Scientist: The target is a seed-plant (S)-ureidoglycine aminohydrolase cupin domain-containing protein: MASSSSSASTSGSLRITVEKNPPESRLSQLGIKSWPKWGCSPGTYPLKFDAEETCYMVRGKVKAYTKGSSEFVEFGAGDLVIIPKGMSCTWEVSVAVDKYYKFDQSSP

The starting nanobody, numbered sequentially, is: EVQLVESGGGVVQPGGSLRLSCAASGFTFSDSNMYWYRQAAGIERELIATIHIFGDTDYVDSVKGRFTISRDNSENTMYLQMNSLRAEDTGLYYCARKPETNQNKYYWGQGTLVTVSS

Here is the predicted structure of the unmutated complex.
Amino acid sequence: MASSSSSASTSGSLRITVEKNPPESRLSQLGIKSWPKWGCSPGTYPLKFDAEETCYMVRGKVKAYTKGSSEFVEFGAGDLVIIPKGMSCTWEVSVAVDKYYKFDQSSP
Amino acid sequence: EVQLVESGGGVVQPGGSLRLSCAASGFTFSDSNMYWYRQAAGIERELIATIHIFGDTDYVDSVKGRFTISRDNSENTMYLQMNSLRAEDTGLYYCARKPETNQNKYYWGQGTLVTVSS
């Protein structure tokens, strides 16, 4: 994947959105410093998202495969990632992840 | 069975200190991202500190410089050192664990009460 490309869009389907290296003013407006952090070692992780999650990648390199697909979305350090509610995906992590994350209206 | 048991709460004067503990069992502690939340009466639980699996820490602005989160993986225990306590720090303090596979679920302890009053 080219580092400058946005995530591909197909109308009406669940997909992970990647904003590459958003400006600090956008991160400040989101308030990411007040969000909890999460991390994992390199490896393969089956992940389930019961709520929409927005995360900011402080560190990491990830290929995220949607369930039932060989296509992937790639993201890493400096990227703002939005994962839609109901997504099941597999993260192949090649560089250990450190992310700020937030999801709405779920239990803390 | 996952268990999180907080302890160390109590009554303290403004400016005082307390150290909270969270004893954990039923999961691989060293692989878990861990959190302290607090809840004052009539208010939703708020995140106060995070400790990452690699030991990195982060704090909300209201507690930065006063609170220190730490972990001891050999004892399966997380700590919160609270210094320079203020009346607004009064509340129930919860430790929390997020499971690896479900990104929107937490396991909670029962809470330990901290009361800061003169």
């Amino acid at each position: 994947m080219a580092s400058s490309s946005s995530s591909a869009s197909t109308s009406g389907s669940l997909r992970i959105t990647v904003e590459k290296n958003p400006p600090e003013s956008r991160l400040s407006q989101l308030g990411i410093k007040s969000w909890p952090k999460w991390g994992c070692s390199p490896g393969t992780y089956p992940l389930k998202f019961d709520a929409e999650e927005t995360c900011y990648m402080v560190r990491g390199k990830v290929k995220a495969y949607t369930k039932g697909s060989s296509e992937f979305v790639e993201f890493g350090a400096g990227d703002l990632v939005i994962i839609p509610k109901g997504m099941s995906c597999t993260w192949e992590v090649s560089v250990a992840v450190d992310k700020y994350y937030k999801f709405d209206q779920s239990s803390p | 069975e996952v268990q999180l048991v907080e302890s160390g709460g109590g009554v303290v004067q403004p400016g005082g200190s307390l150290r909270l503990s969270c004893a954990a069992s039923g999961f691989t502690f060293s692989d878990s991202n861990m959190y302290w939340y607090r809840q004052a009466a009539g208010i939703e639980r708020e995140l106060i500190a995070t400790i990452h699996i690699f030991g990195d820490t982060d704090y909300v602005d209201s507690v930065k410089g006063r609170f220190t989160i730490s972990r001891d993986n050999s004892e399966n225990t997380m700590y919160l050192q609270m210094n320079s306590l203020r009346a607004e720090d009064t509340g129930l303090y919860y430790c929390a664990r997020k499971p690896e596979t479900n990104q929107n679920k937490y396991y909670w302890g029962q809470g330990t009460l901290v009361t800061v009053s003169s």

Colleague: All structures and outcomes here are computed predictions, unverified by measurement.

Scientist: Binder N33, in CDR1, rests against target W38 and G39 and hydrogen-bonds to the G39 backbone. Would N33->G be predicted to bind weaker than the starting template, or stronger?

Colleague: Much weaker, most likely. No reliable bound arrangement emerges, perhaps because glycine leaves no side chain to grip that strand.

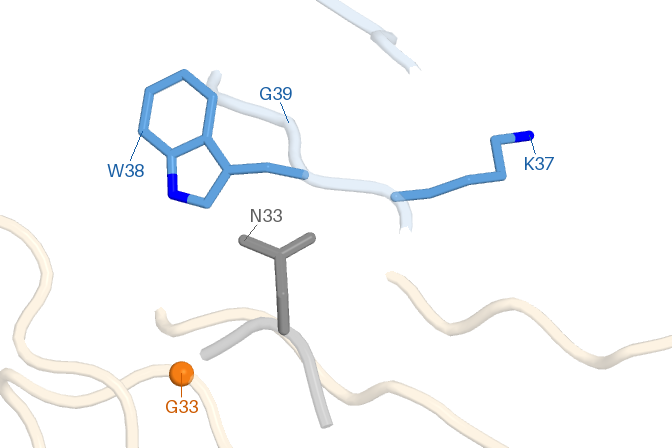
N33->G beside target W38 and G39, with the old side chain gray, the new orange and target residues blue. In every panel, a dashed line is a polar contact in that particular model; only those that persist from model to model count as bonds in the text.

Scientist: Binder Y35, also in CDR1, touches target P36 and hydrogen-bonds to Y101 and the K37 backbone. With Y35->F, would the complex be more or less stable?

Colleague: Far less stable, as modelled, with no dependable pose. The missing hydroxyl probably anchors the ring.

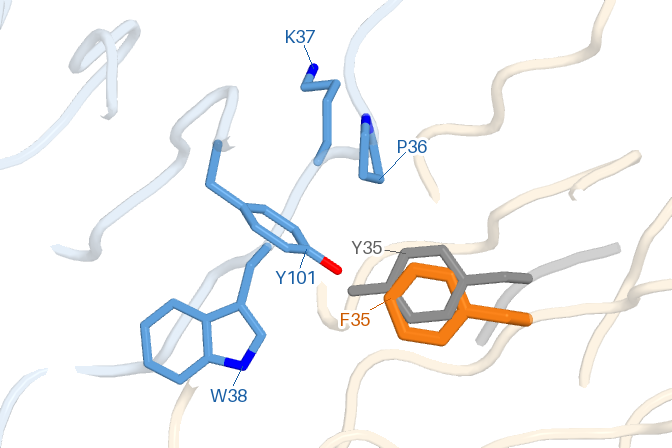
Y35->F beside target P36, K37 and Y101.

Scientist: Binder Q103, in CDR3, contacts target W38, L47 and F49, hydrogen-bonds to K99 and pairs backbones with K48. Does Q103->L compromise predicted binding?

Colleague: Yes, it does. Leucine keeps the hydrophobic contacts but loses those hydrogen bonds. New bonds from binder H52 to the target's W38 and G39 backbone apparently cannot compensate.

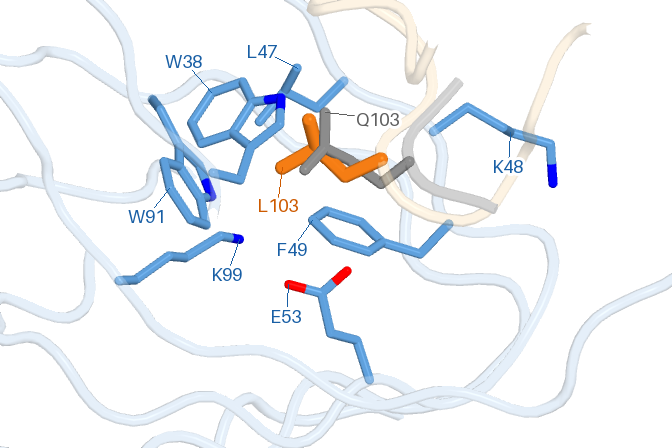
Q103->L among target W38, L47, K48, F49 and K99.

Scientist: Binder N104 touches target F49 and F103 and hydrogen-bonds to the D50 and A51 backbone. Should we expect weaker or stronger binding from N104->W?

Colleague: Weaker, most likely. Tryptophan reaches target Q105 but gives up the backbone bonds, which seem to matter more than added surface.

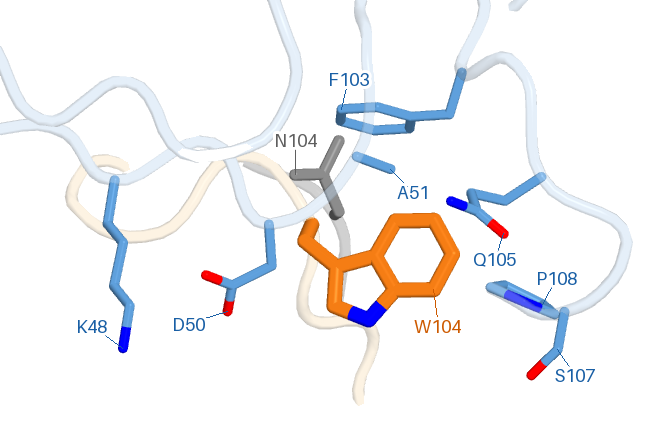
N104->W near target D50, A51, F103 and Q105.

Scientist: If N33->D replaces the binder amide bonded to target G39, is the complex more or less stable?

Colleague: Far less stable in the prediction, with no convincing placement. Aspartate has a similar shape, but adds charge and cannot donate a side-chain hydrogen bond, which may explain it.

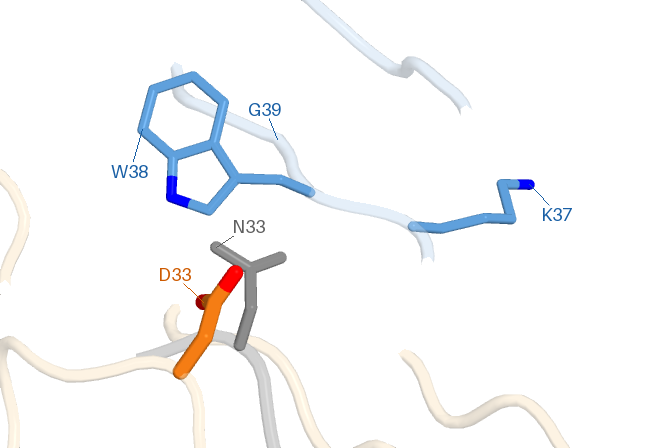
N33->D beside target K37, W38 and G39.

Scientist: Binder N33 and Q103 both lie against target W38. Does N33->V + Q103->H compromise predicted binding?

Colleague: Yes, severely, leaving no trustworthy pose. Losing the N33 amide is a plausible cause, but this design cannot separate the mutations.

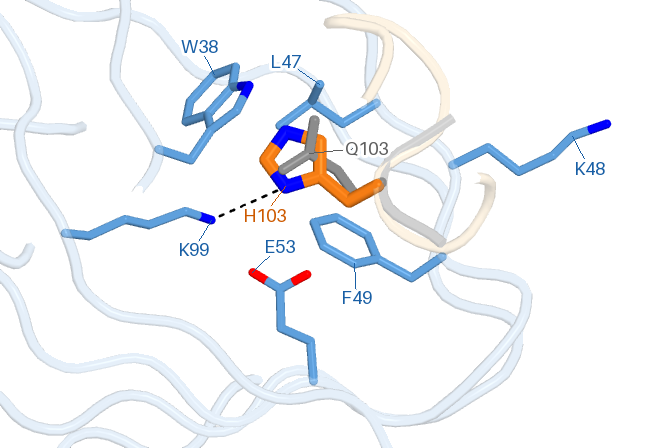
Q103->H among target W38, L47, F49 and K99.

Scientist: Back at binder N104, on the target's D50 and A51 loop, would N104->S be expected to bind weaker or stronger?

Colleague: Much stronger, most likely, and it becomes the template. Serine keeps the backbone bonds while leaving target F49, so a smaller polar group may fit more comfortably. Binder K98 also loses both its salt bridge to target E53 and its unfavorable closeness to K99.

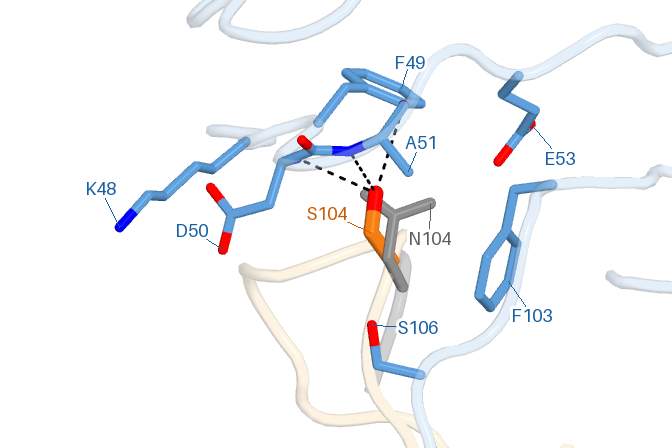
N104->S near target F49, D50, A51 and F103.

Scientist: Binder S104 now bonds to that loop and touches target F103. Would S104->Y make the complex more or less stable?

Colleague: Far less stable, by prediction. Tyrosine reaches target S107 but loses the loop's hydrogen bonds, and binder Y106 leaves target F103. The ring seems too large.

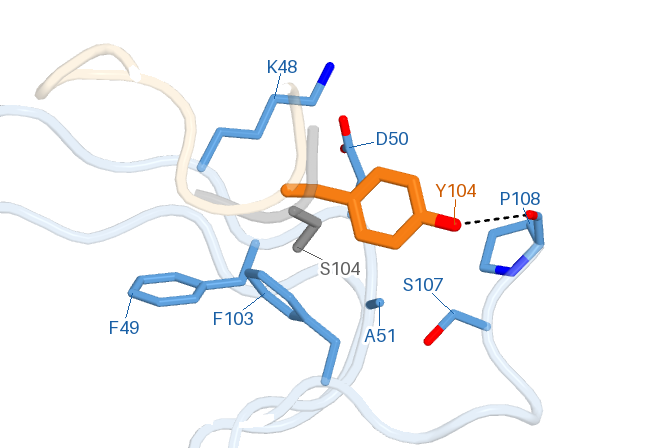
S104->Y near target D50, A51, F103 and S107.

Scientist: Binder N102, in CDR3, hydrogen-bonds to target D50. Does N102->E compromise binding?

Colleague: No, it's a predicted improvement, and it joins the template. Glutamate drops that bond and only grazes target K48, while binder T101 gains a bond to the target's P46 backbone. Attraction to the lysine may help, though the contacts leave the cause unclear.

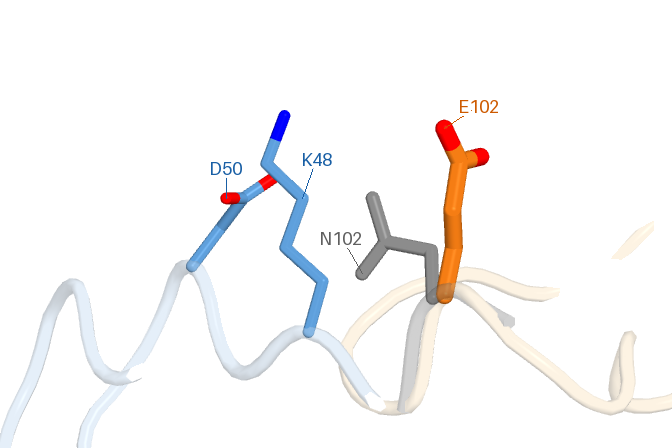
N102->E beside target K48 and D50.

Scientist: Binder S104 holds the backbone of target D50 and A51. Would S104->T be predicted to bind weaker or stronger?

Colleague: Weaker, most likely. Threonine keeps those bonds and touches target F49, and binder K98 regains its salt bridge to target E53. The contacts don't explain the loss, though the extra methyl might crowd the site.

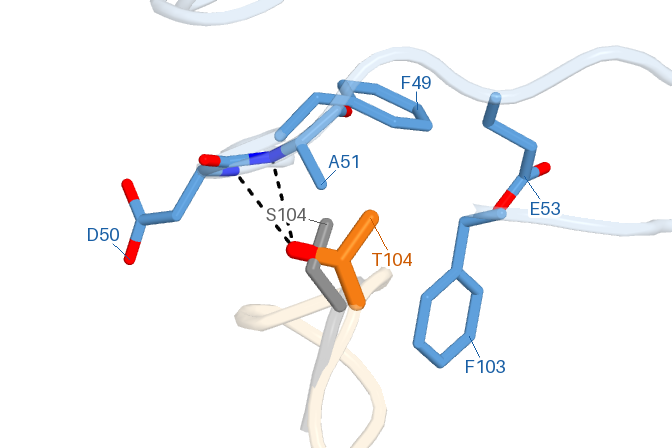
S104->T near target F49, D50, A51 and E53.

Scientist: Binder Y35 bonds to target K37 and Y101, while binder K105, in CDR3, just brushes target F103. With Y35->E + K105->Y, is the complex more or less stable?

Colleague: Far less stable, as computed, with no reliable pose. Trading the Y35 ring for a charge is the likelier cause, but neither mutation is isolated.

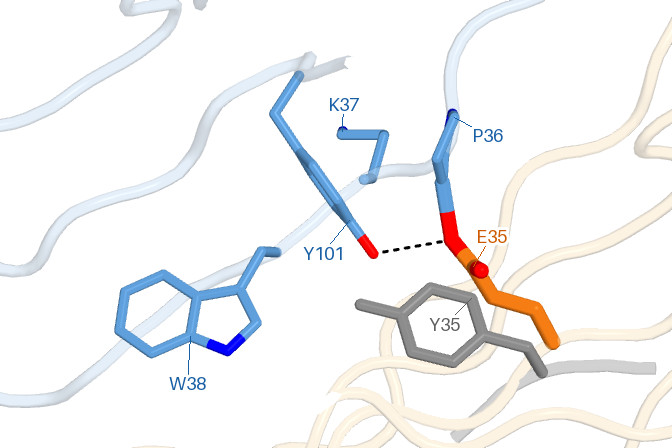
Y35->E beside target P36, K37 and Y101.

Scientist: On this template, carrying S104 and E102, binder Y35 still links target K37 and Y101. Does Y35->F compromise predicted binding here?

Colleague: Yes, greatly. Phenylalanine lies against target P36 and K37, but the hydrogen bonds and Y101 contact disappear, again pointing to the hydroxyl.

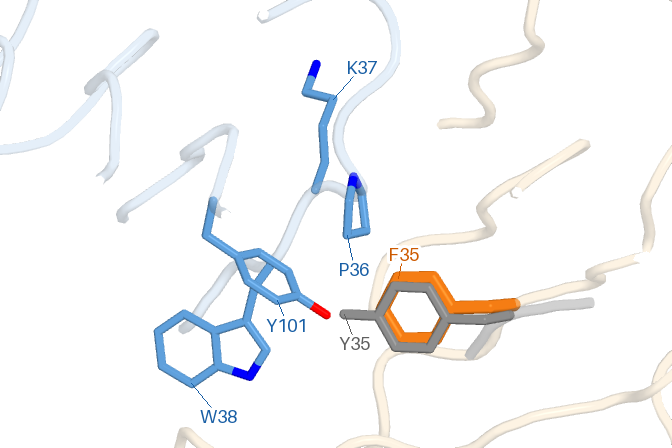
Y35->F near target P36, K37, W38 and Y101.

Scientist: Binder T50, in CDR2, touches target K37 and bonds to its backbone. Should T50->M bind weaker or stronger?

Colleague: Weaker is the prediction. Methionine adds contact with target P36 but loses the bond, and binder D58 and Y35 lose packing against target K37 and Y101, respectively. Its length probably disturbs these neighbors.

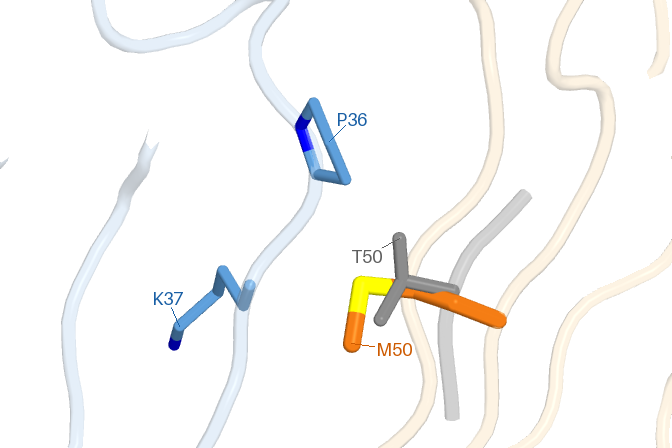
T50->M beside target P36 and K37.

Scientist: Binder H52, in CDR2, hydrogen-bonds to target D98. Would H52->W leave the complex more or less stable?

Colleague: Far less stable, as modelled. Tryptophan trades that bond for contact with target K37 and W38, and binder T101 loses its bond to target P46. The bulk may shift how the nanobody sits.

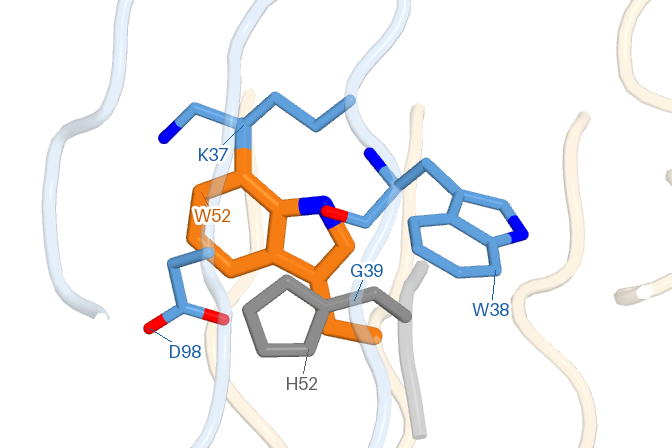
H52->W near target K37, W38 and D98.

Scientist: Binder H52 bonds to target D98, and binder E100, in CDR3, touches target Y45. Does H52->T + E100->M compromise binding?

Colleague: No, predicted binding improves, and both enter the template. Threonine scarcely reaches target K37 and W38, methionine covers W38, Y45 and L47, and binder F54 gains contact with target G39. Hydrophobic coverage plausibly helps, and the D98 bond looks dispensable here, but neither mutation can be credited alone.

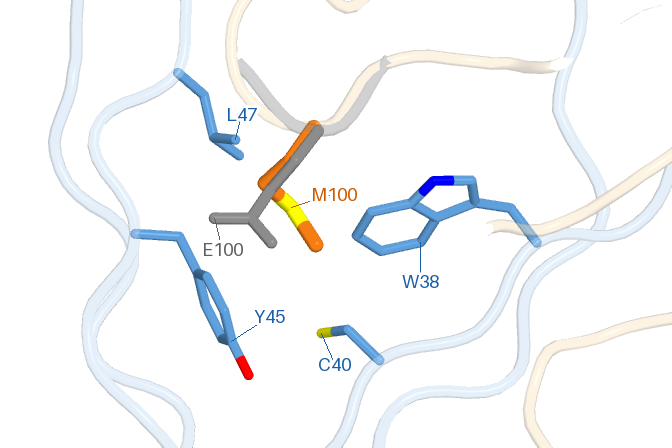
E100->M among target W38, Y45 and L47.

Scientist: Binder Q103 pairs backbones with target K48, while binder Y106 touches target F103 and bonds to Y101. Would Q103->F + Y106->M be expected to bind weaker or stronger?

Colleague: Much weaker, most likely. Phenylalanine reaches target F103 but loses the pairing, methionine hardly meets Y101, and binder M100 leaves target L47. Either mutation could be responsible.

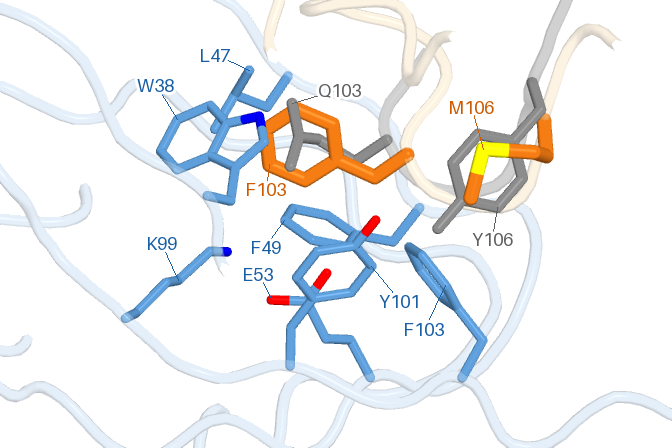
Q103->F + Y106->M among target W38, F49, Y101 and F103.

Scientist: Binder F54, in CDR2, covers target G39, C40 and A96. With F54->M, is the complex more or less stable?

Colleague: About equally stable in the prediction, so the template keeps phenylalanine. Methionine contacts target C40, S41 and A96. Binder D56 gains a salt bridge to target R59, while binder Y106 loses packing against target Y101, so the changes may balance.

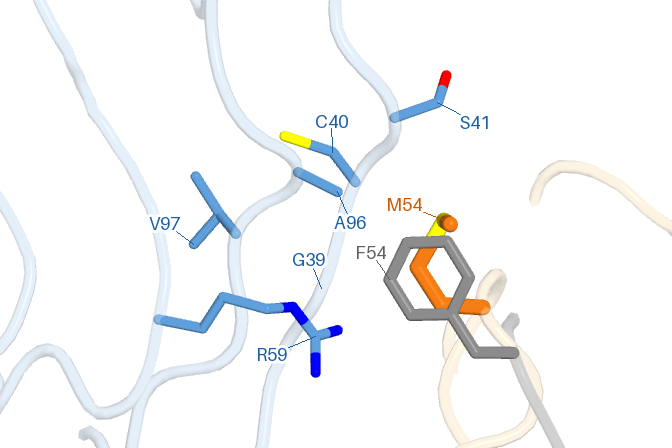
F54->M near target C40, S41, R59 and A96.

Scientist: Binder N33 bonds to the backbone of target G39, and binder S104 to that of target D50 and A51. Does N33->W + S104->D compromise predicted binding?

Colleague: Yes, severely. Tryptophan keeps the G39 bond, but binder T50 loses its hold on target K37. Aspartate loses the A51 bond and brings negative charge beside D50. Crowding and repulsion may both contribute.

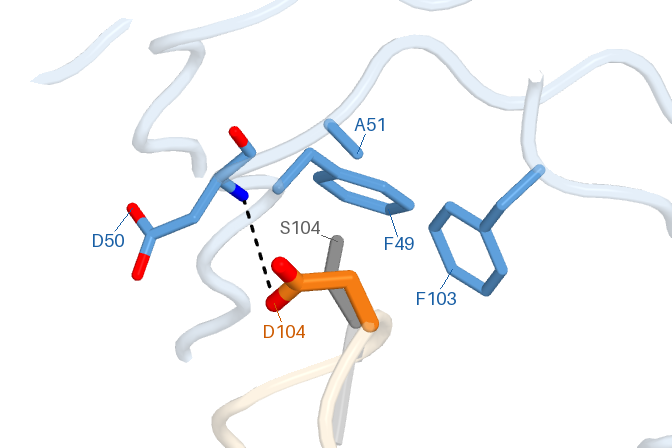
S104->D beside target D50, A51 and F103.

Scientist: Binder Q103 sits against target W38, L47 and F49, paired with K48. Would Q103->Y be predicted to bind weaker or stronger?

Colleague: Weaker, most likely. Tyrosine bonds to target E53 and K99, but both it and binder T101 lose backbone pairing with target K48. That seems to outweigh the gains, even with binder S104 now bonding to K48.

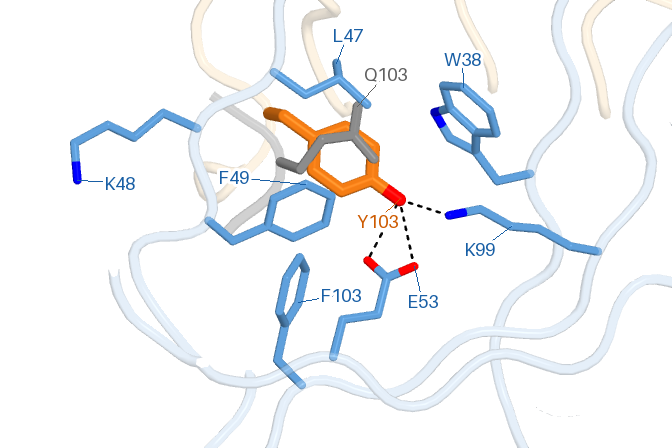
Q103->Y among target W38, K48, E53 and K99.

Scientist: Which design ranks highest overall?

Colleague: The one carrying H52->T + E100->M + N102->E + N104->S, predicted to bind far better than the start, with a confidently modelled interface: EVQLVESGGGVVQPGGSLRLSCAASGFTFSDSNMYWYRQAAGIERELIATITIFGDTDYVDSVKGRFTISRDNSENTMYLQMNSLRAEDTGLYYCARKPMTEQSKYYWGQGTLVTVSS

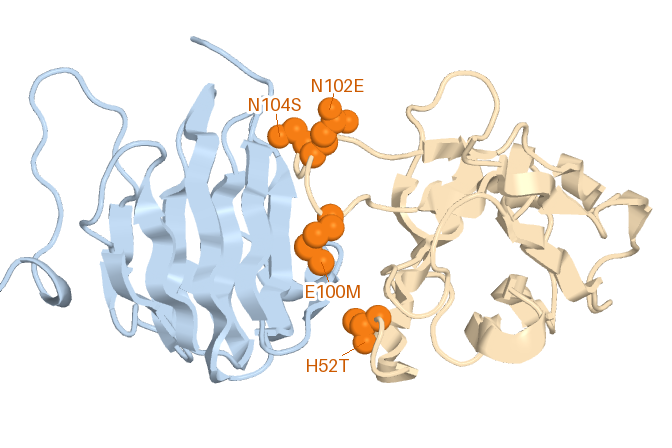
The final complex, with the target pale blue, the binder pale orange and side chains that differ from the start as orange spheres.

Scientist: What does this target want from a binder?

Colleague: The predictions favor hydrogen bonds to its exposed backbone. Binder N33 offers an amide to target G39, binder Y35 and T50 offer hydroxyls to target K37, binder T101 and Q103 pair with target K48, and a small serine at binder 104 suits the target's D50 and A51 loop.

Around these, the favored design puts hydrophobic M100 against target W38, Y45 and L47, framework L47 against target W35 and P36, and Y106 against target Y101 and F103. In the binder, position 54 accepts phenylalanine or methionine, 102 prefers glutamate to asparagine, and threonine works at 52 alongside M100. The predictions argue against bulk at binder 50, 52 or 104, replacing the amides at 33 or 103, and removing the Y35 hydroxyl.